# Tuning a minibinder against a Streptomyces ATP-binding protein

The target is an ATP-binding protein from Streptomyces, possibly just one domain of it.

Target sequence: MPMHTSMPTATANPITLCPLITQDVVRHPAPDGVPAPKARARLAYSFTVPGDPRSAAVARHTVRSALYGHDLAVFLDPALQVITELVTCGALFAPGQDLYYSLRWREGILRLVNWDPHSSHSDPVHAAHCTSSRKRLLLLLACVVRECGGTWGITDPTPTTEGTKVWADLPETGAKTYGKRHC

Its binding site is mostly helical. Nonpolar residues such as Leu92, Leu139, Leu140 and Cys143 sit alongside the charged Arg60, Glu85 and Glu147, while loops contribute Pro53 and Tyr178.

The binder has 93 residues and faces this site with two helices and the loop between them.

Starting binder: SEETRKSIEELAEILLEEIEYRLDAGLAKGLTKENLVDMYSAIVAYFFIIKGYTVKVSKEISGNSATFTLVVSAEEDGKEVSVTLDIEIESKN

A model of the two together, with the target as the first chain:
């Protein structure tokens, strides 16, 4: 199954990690001439930070600006926490290397994606330990995503796509109640 | 050297600020003191380890608080330079 749990008609270019490709996606042809439904705040941003502990604060600034600029402030609290955990984890697994992030709004879901150049392990035991270590470090991310009713995951690299992807989907319906249902 | 000690202290300040950012969120989401100590001690220790330092971690969990201590050290010309970092996580409001 693909890393994204929601599967509309899988013909679109669902995720990009490049700012230029993201900007070009804004010009994607409209479906079959019918007036587009009300699409509040189309968002597709990509950015790069170094694998450094200072980068989480920079990423929070970037995400905050993007969400405000697209009238998506409902996502602010959970998205800032998710991006913080993604960058911290990426910096640990690819220290001193560039980390790539994607922030995309589509069909009521905000998707945040980390890509870092951490290499795959050919040994299955080492690969399992690596994935387990990431999951342990992402415990808070998992809690935030669960509170929003979302999903998240880790996608191993492939022969044609090096690096590790960690992604989180936050539904708007869950973001509206985030933090209001403290236990 | 004095530069090594200062480098350790500067990184420690950055890491402690990031821990503080997460502390209230983690407690609010129902993470236990044990979860937070395990996660944050690993994060802090690992950032020092990837810089080439030696790190010793100890943890203490009590009913009122949880703490972890990192002793971060480097060897220069047979001489050890070390800094001790004490981090406390409280579960009370």
């Amino acid at each position: 199954m693909p890393m994204h749990t929601s599967m509309p008609t899988a013909t679109a270019n669902p995720i990009t990690l490049c700012p230029l490709i993201t900007q070009d996606v804004v010009r994607h042809p409209a479906p079959d001439g019918v007036p587009a439904p009300k699409a509040r705040a189309r968002l597709a941003y990509s950015f790069t930070v170094p694998g450094d502990p200072r980068s989480a604060a920079v990423a929070r600034h970037t995400v905050r600006s993007a969400l405000y600029g697209h009238d998506l402030a409902v996502f602010l609290d959970p998205a800032l926490q998710v991006i913080t955990e993604l960058v911290t984890c990426g910096a640990l697994f690819a220290p001193g290397q560039d980390l790539y992030y994607s922030l995309r709004w589509r069909e009521g879901i905000l998707r945040l994606v980390n890509w870092d150049p951490h290499s795959s392990h050919s040994d299955p035991v080492h690969a399992a330990h690596c994935t387990s270590s990431r999951k342990r470090l992402l415990l808070l991310l998992a809690c935030v995503v669960r509170e929003c009713g979302g999903t998240w995951g880790i996608t191993d690299p492939t022969p044609t796509t090096e690096g590790t992807k960690v992604w989180a989907d936050l539904p708007e319906t869950g973001a509206k109640t985030y933090g209001k249902r403290h236990c | 050297s004095e530069e090594t000690r200062k480098s350790i202290e500067e990184l420690a300040e950055i890491l402690l600020e990031e821990i503080e950012y997460r502390l209230d969120a983690g407690l609010a989401k129902g993470l236990t003191k044990e979860n937070l100590v395990d996660m944050y001690s690993a994060i802090v220790a690992y950032f020092f380890i990837i810089k080439g330092y030696t790190v010793k971690v100890s943890k203490e969990i009590s009913g009122n608080s949880a703490t972890f201590t990192l002793v971060v050290s480097a060897e220069e010309d047979g001489k050890e330079v070390s800094v001790t970092l004490d981090i406390e996580i409280e579960s009370k409001n």

Each design makes one or two swaps in the incumbent, the best binder so far. All structures and outcomes here are computed predictions, plausible but never measured.

1. How does swapping Lys29 to Gln and Phe47 to Tyr affect recognition of the target? Prediction: recognition looks essentially the same. On the binder's first helix, Gln29 trades a salt bridge with target Glu147 for a hydrogen bond and loses target Tyr178. On the second, Tyr47 keeps the old ring's contacts with target Pro53, Ala91 and Leu92, though not Thr88. Neither swap is kept.

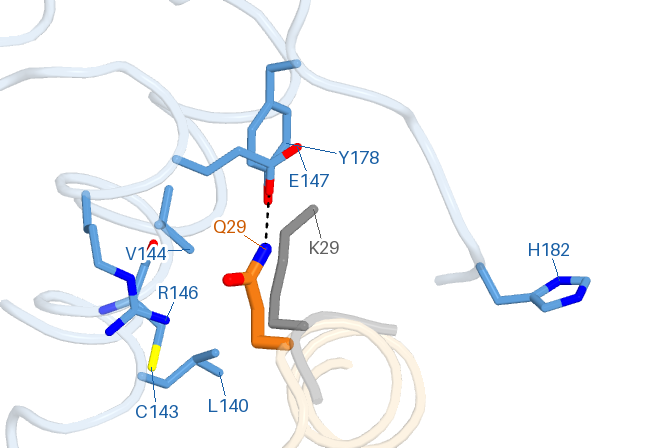
Lys29 to Gln near target Leu140, Cys143, Glu147 and Tyr178, with the old side chain gray, the new one orange and target residues blue. These views use one predicted model apiece and draw its polar contacts as dashes; some don't hold up in repeat predictions, and the text doesn't count them.

2. What do Asn35 to Lys and Phe47 to Asn do to the interaction? Prediction: nothing notable; it holds. Lys35, on the second helix, rests against target Leu139 as asparagine did. Asn47 only grazes target Pro53 and Leu92, hinting that the ring matters less than its contacts suggest. The incumbent stays.

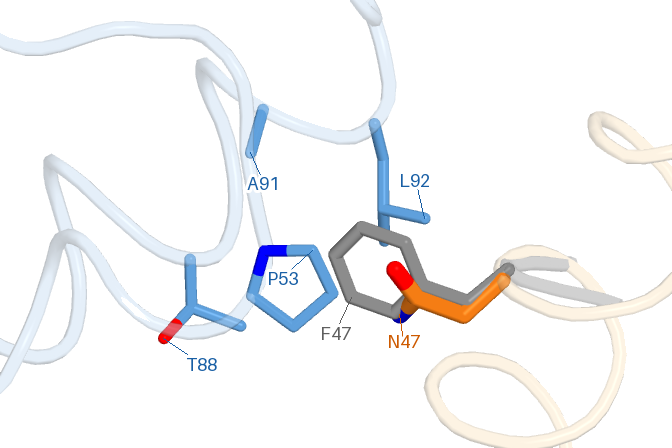
Phe47 to Asn beside target Pro53, Thr88, Ala91 and Leu92.

3. Does binding drop with Leu31 to Tyr? Prediction: yes, it drops. In the binder's loop, leucine lies against target Leu139, Leu140 and Cys143. Tyrosine keeps the latter two and hydrogen-bonds to the Leu139 backbone, but binder Lys29 loses its hydrogen bond to target Tyr178. The larger ring may fit this nonpolar patch less comfortably, and leucine stays.

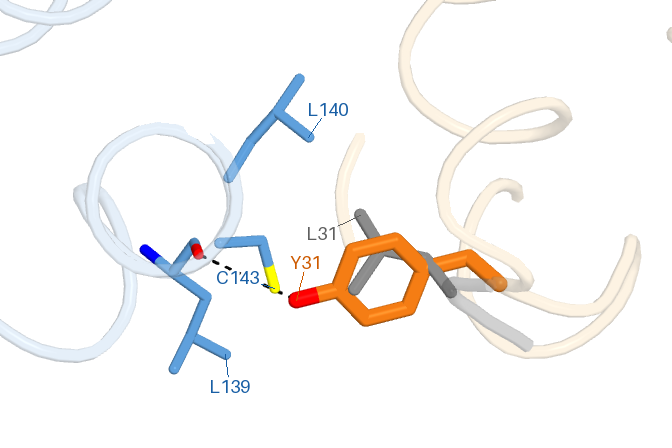
Leu31 to Tyr beside target Leu139, Leu140 and Cys143.

4. Is binding enhanced by Ile14 to Ser with Gly30 to Asn? Prediction: no, it is greatly diminished. Ile14, on the first helix, covers target Pro53 and Arg54, while Gly30 in the loop has no steady target contact. The variant cannot be placed reliably, so its contacts are unknown. Lost nonpolar packing or a less flexible loop could be responsible, and both swaps are discarded.

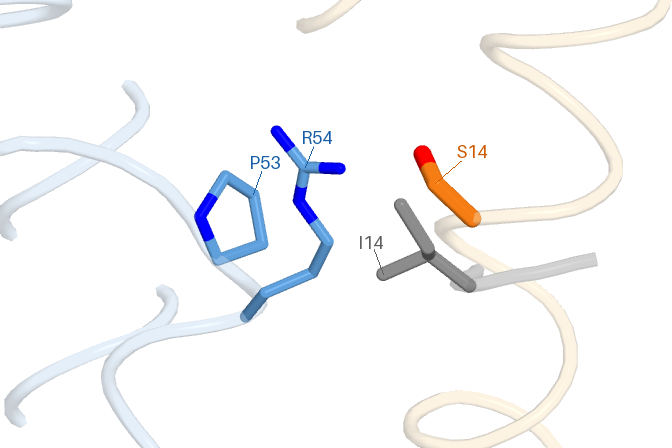
Ile14 to Ser with target Pro53 and Arg54.

5. What effect does Phe47 to His have on recognition? Prediction: it is about the same. Histidine still meets target Pro53 and Leu92 but gives up Thr88 and Ala91. Made alone, this swap is cleaner evidence that position 47 tolerates a smaller, more polar side chain. The incumbent keeps phenylalanine.

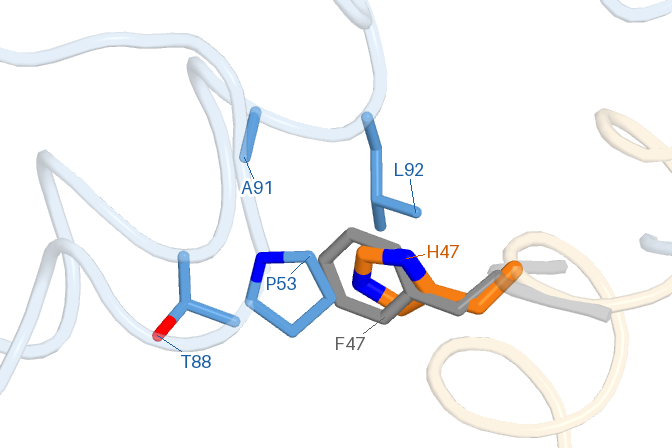
Phe47 to His beside target Pro53, Thr88, Ala91 and Leu92.

6. What does Ala42 to Phe do to the interaction? Prediction: it holds much as before. Alanine, on the second helix, makes no consistent target contact, whereas phenylalanine reaches target Arg136 and Leu137. Touching more surface does not necessarily improve a design, and the swap is left behind.

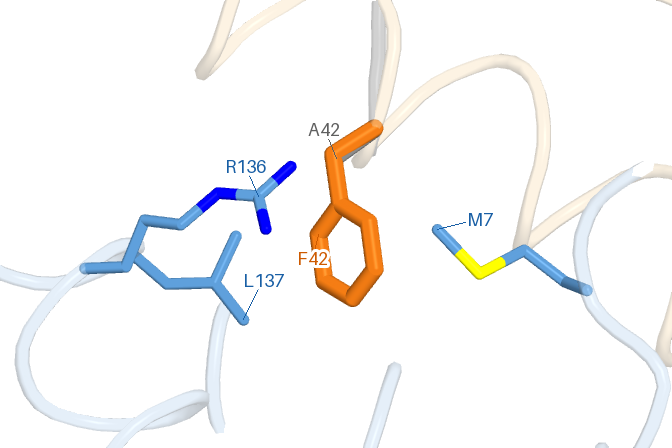
Ala42 to Phe near target Arg136 and Leu137, with the old binder laid onto the new pose.

7. Does binding drop with Tyr40 to Leu? Prediction: no, it climbs. Tyr40, on the second helix, only brushes target Leu140, and leucine has no steady target contact. Neighbouring binder Met39 now settles against Leu140, while binder Leu15 leaves target Pro53 and Lys29 loses its hydrogen bond to target Tyr178. The benefit may be indirect, through how the helix sits. This design becomes the incumbent.

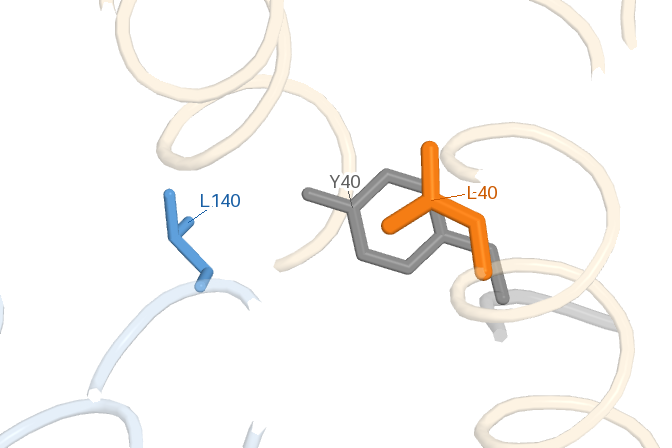
Tyr40 to Leu near target Leu140.

8. With Leu40 in place, is binding enhanced by Leu31 to Tyr? Prediction: no, it is sharply diminished. Both side chains touch target Leu140 and Cys143, but elsewhere binder Tyr21, Lys29 and Ile43 lose their packing against target Gln81, Leu140 and Thr88, respectively. Accommodating the ring seems to disturb the wider interface, so Leu31 remains.

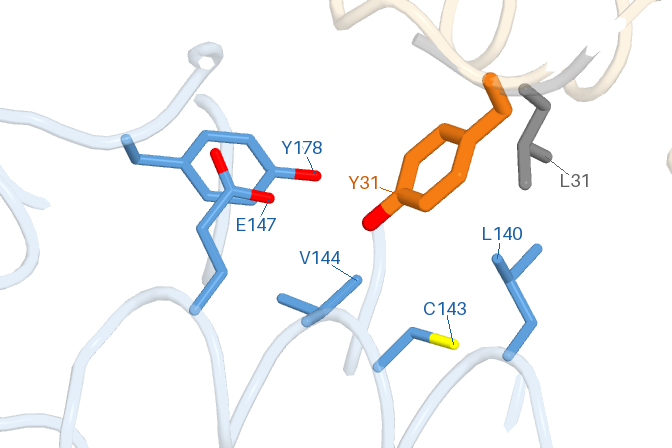
Leu31 to Tyr near target Leu140, Cys143 and Val144, with the old binder laid onto the new pose.

9. How does Ile43 to Val affect recognition? Prediction: recognition suffers. This second-helix position switches its contact from target Thr88 to Leu92. Binder Arg22 also loses Thr88 and its packing against target Glu85, though it gains Thr84. Isoleucine's extra carbon may help seat this region, and it stays.

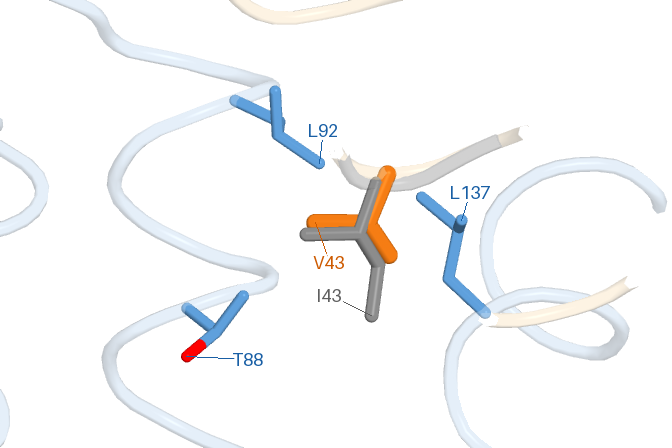
Ile43 to Val beside target Thr88, Leu92 and Leu137.

10. What does Glu18 to Gln do to the interaction? Prediction: it loosens it. Glutamate, on the first helix, forms a salt bridge with target Arg60; glutamine instead hydrogen-bonds to the backbone of target Pro53. Since the two are nearly the same size, the missing charge is the likely cause. Glu18 is retained.

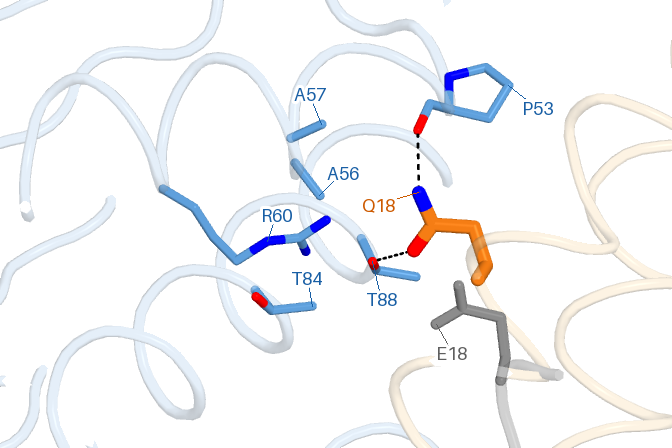
Glu18 to Gln near target Pro53, Ala57 and Arg60.

11. Does binding drop with Ile14 to Ser and Tyr21 to Ser? Prediction: yes, steeply. The original first-helix residues cover target Pro53 and Arg54, and Arg60, Gln81 and Thr84, respectively. Neither serine holds a steady contact, and the binder shifts position. Serine is probably too short to fill in, although the blame cannot be divided between the swaps. Both are dropped.

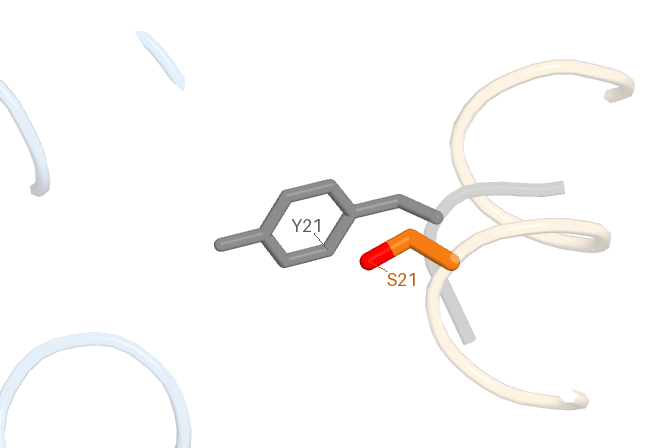
Tyr21 to Ser, with the old binder laid onto the new pose and no target residue close enough to draw.

12. Is binding enhanced by Glu18 to Asp with Ile43 to Met? Prediction: no, it is diminished. Asp18 preserves the salt bridge to target Arg60, and Met43 still touches target Thr88. Binder Arg22, however, loses target Thr88 and Leu140, despite contacts gained elsewhere. The shorter acid or the unbranched methionine could be altering the fit. The incumbent stands.

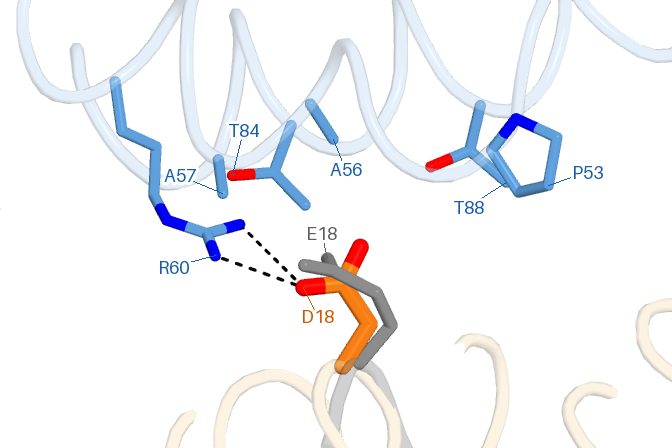
Glu18 to Asp near target Pro53, Arg60 and Thr88.

13. How do Tyr21 to Lys and Ile43 to Tyr affect recognition? Prediction: it suffers badly. The old residues meet target Arg60, Gln81, Thr84 and Thr88 between them, but the variant has no dependable bound arrangement. Lysine might be repelled by Arg60, or tyrosine might crowd Thr88. Neither swap is carried forward.

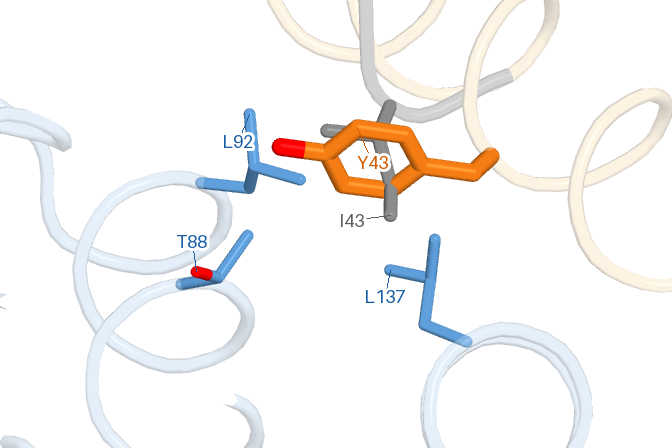
Ile43 to Tyr with target Thr88, Leu92 and Leu137.

14. What does Ile14 to Val do to the interaction? Prediction: nothing notable. Valine lies against target Pro53 and Arg54 just as isoleucine does, so a slightly smaller branched, nonpolar side chain appears sufficient. The incumbent is unchanged.

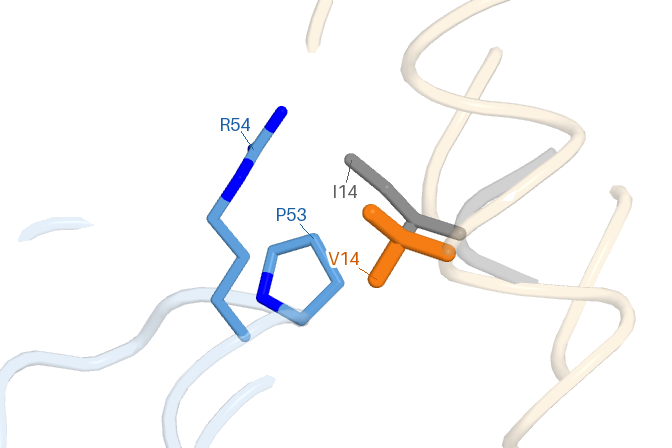
Ile14 to Val beside target Pro53 and Arg54.

15. Does binding drop with Ile14 to Asp? Prediction: yes, by a lot. Aspartate loses target Pro53 and only skims Arg54. An acid beside an arginine sounds attractive, but this spot appears to reward nonpolar packing, and a charged group is costly to remove from water. Isoleucine stays.

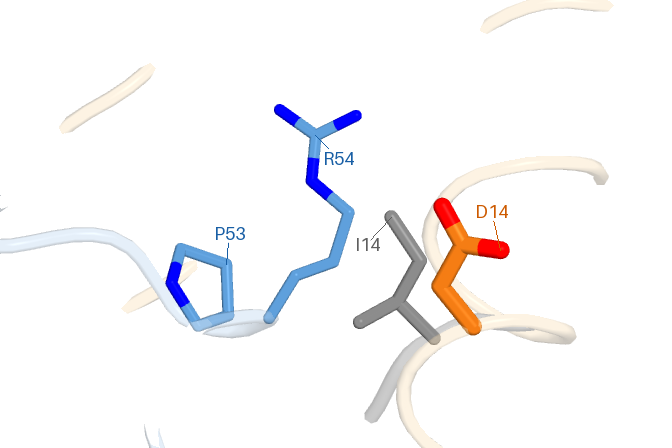
Ile14 to Asp beside target Pro53 and Arg54.

16. Is binding enhanced by Asp24 to Pro with Lys29 to Met? Prediction: yes, it is enhanced. Met29 gives up the salt bridge to target Glu147 and the contact with Leu140, but adds Val144 while still lying against Cys143, Glu147 and Tyr178. Position 24, also on the first helix, has no steady target contact before or after. Methionine may suit this partly nonpolar patch, or proline may reshape the helix; neither is tested alone. Both enter the new incumbent.

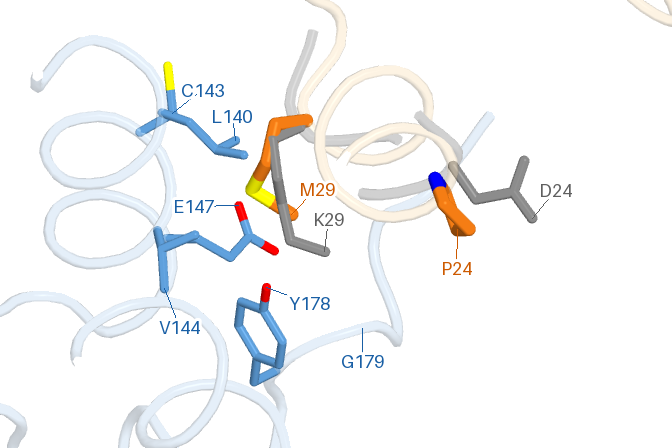
Lys29 to Met and Asp24 to Pro, with target Cys143, Val144, Glu147 and Tyr178.

17. What effect do Tyr21 to Lys and Ala25 to Ser have on recognition? Prediction: it suffers greatly. Lys21 keeps none of tyrosine's contacts with target Arg60, Gln81 and Thr84. One helical turn along, Ser25 replaces packing against target Gln81 and Leu140 with a hydrogen bond to Gln81, and the binder moves. Losing the ring is a plausible cause, though serine may contribute. Both swaps are discarded.

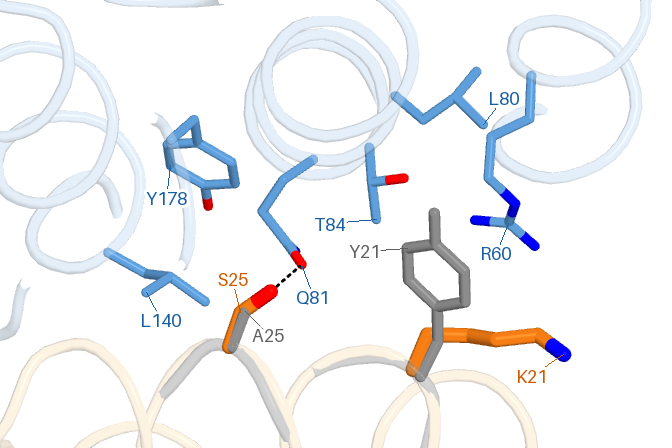
Tyr21 to Lys and Ala25 to Ser, with target Arg60, Gln81, Thr84 and Leu140.

The best binder overall is design 16, which carries Asp24 to Pro, Lys29 to Met and Tyr40 to Leu. It is predicted to bind far better than the start, with a confidently modelled interface.

Final binder: SEETRKSIEELAEILLEEIEYRLPAGLAMGLTKENLVDMLSAIVAYFFIIKGYTVKVSKEISGNSATFTLVVSAEEDGKEVSVTLDIEIESKN

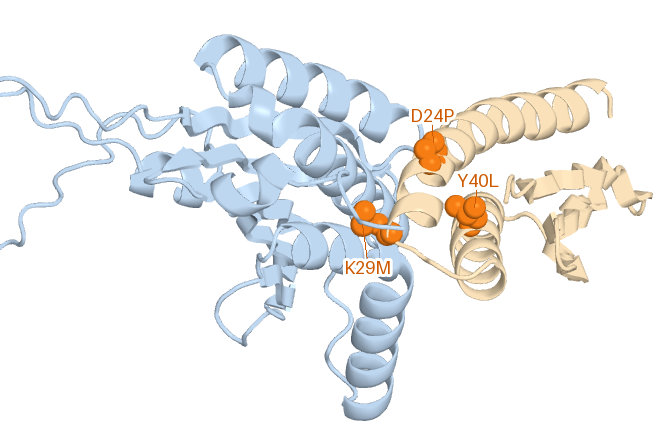
The final complex, with the target pale blue, the binder pale orange and side chains that differ from the start as orange spheres.

So what does this target want? On the binder's first helix, the predictions favor isoleucine or valine at 14 against target Pro53 and Arg54, and glutamate at 18 opposite Arg60. They also point to keeping Tyr21 against target Arg60, Gln81 and Thr84, although it is only ever replaced alongside another swap. Binder Arg22 links to target Glu85 and Thr88 but is never varied itself.

Further along, they favor Met29 together with Pro24, leucine at 31 by the target's nonpolar patch, leucine at 40, and isoleucine at 43 against target Thr88. Position 47 is forgiving, and a ring at 42 adds no clear benefit. The predictions argue against aspartate and probably serine at 14, losing the charge at 18, tyrosine at 31, and shortening 43 to valine.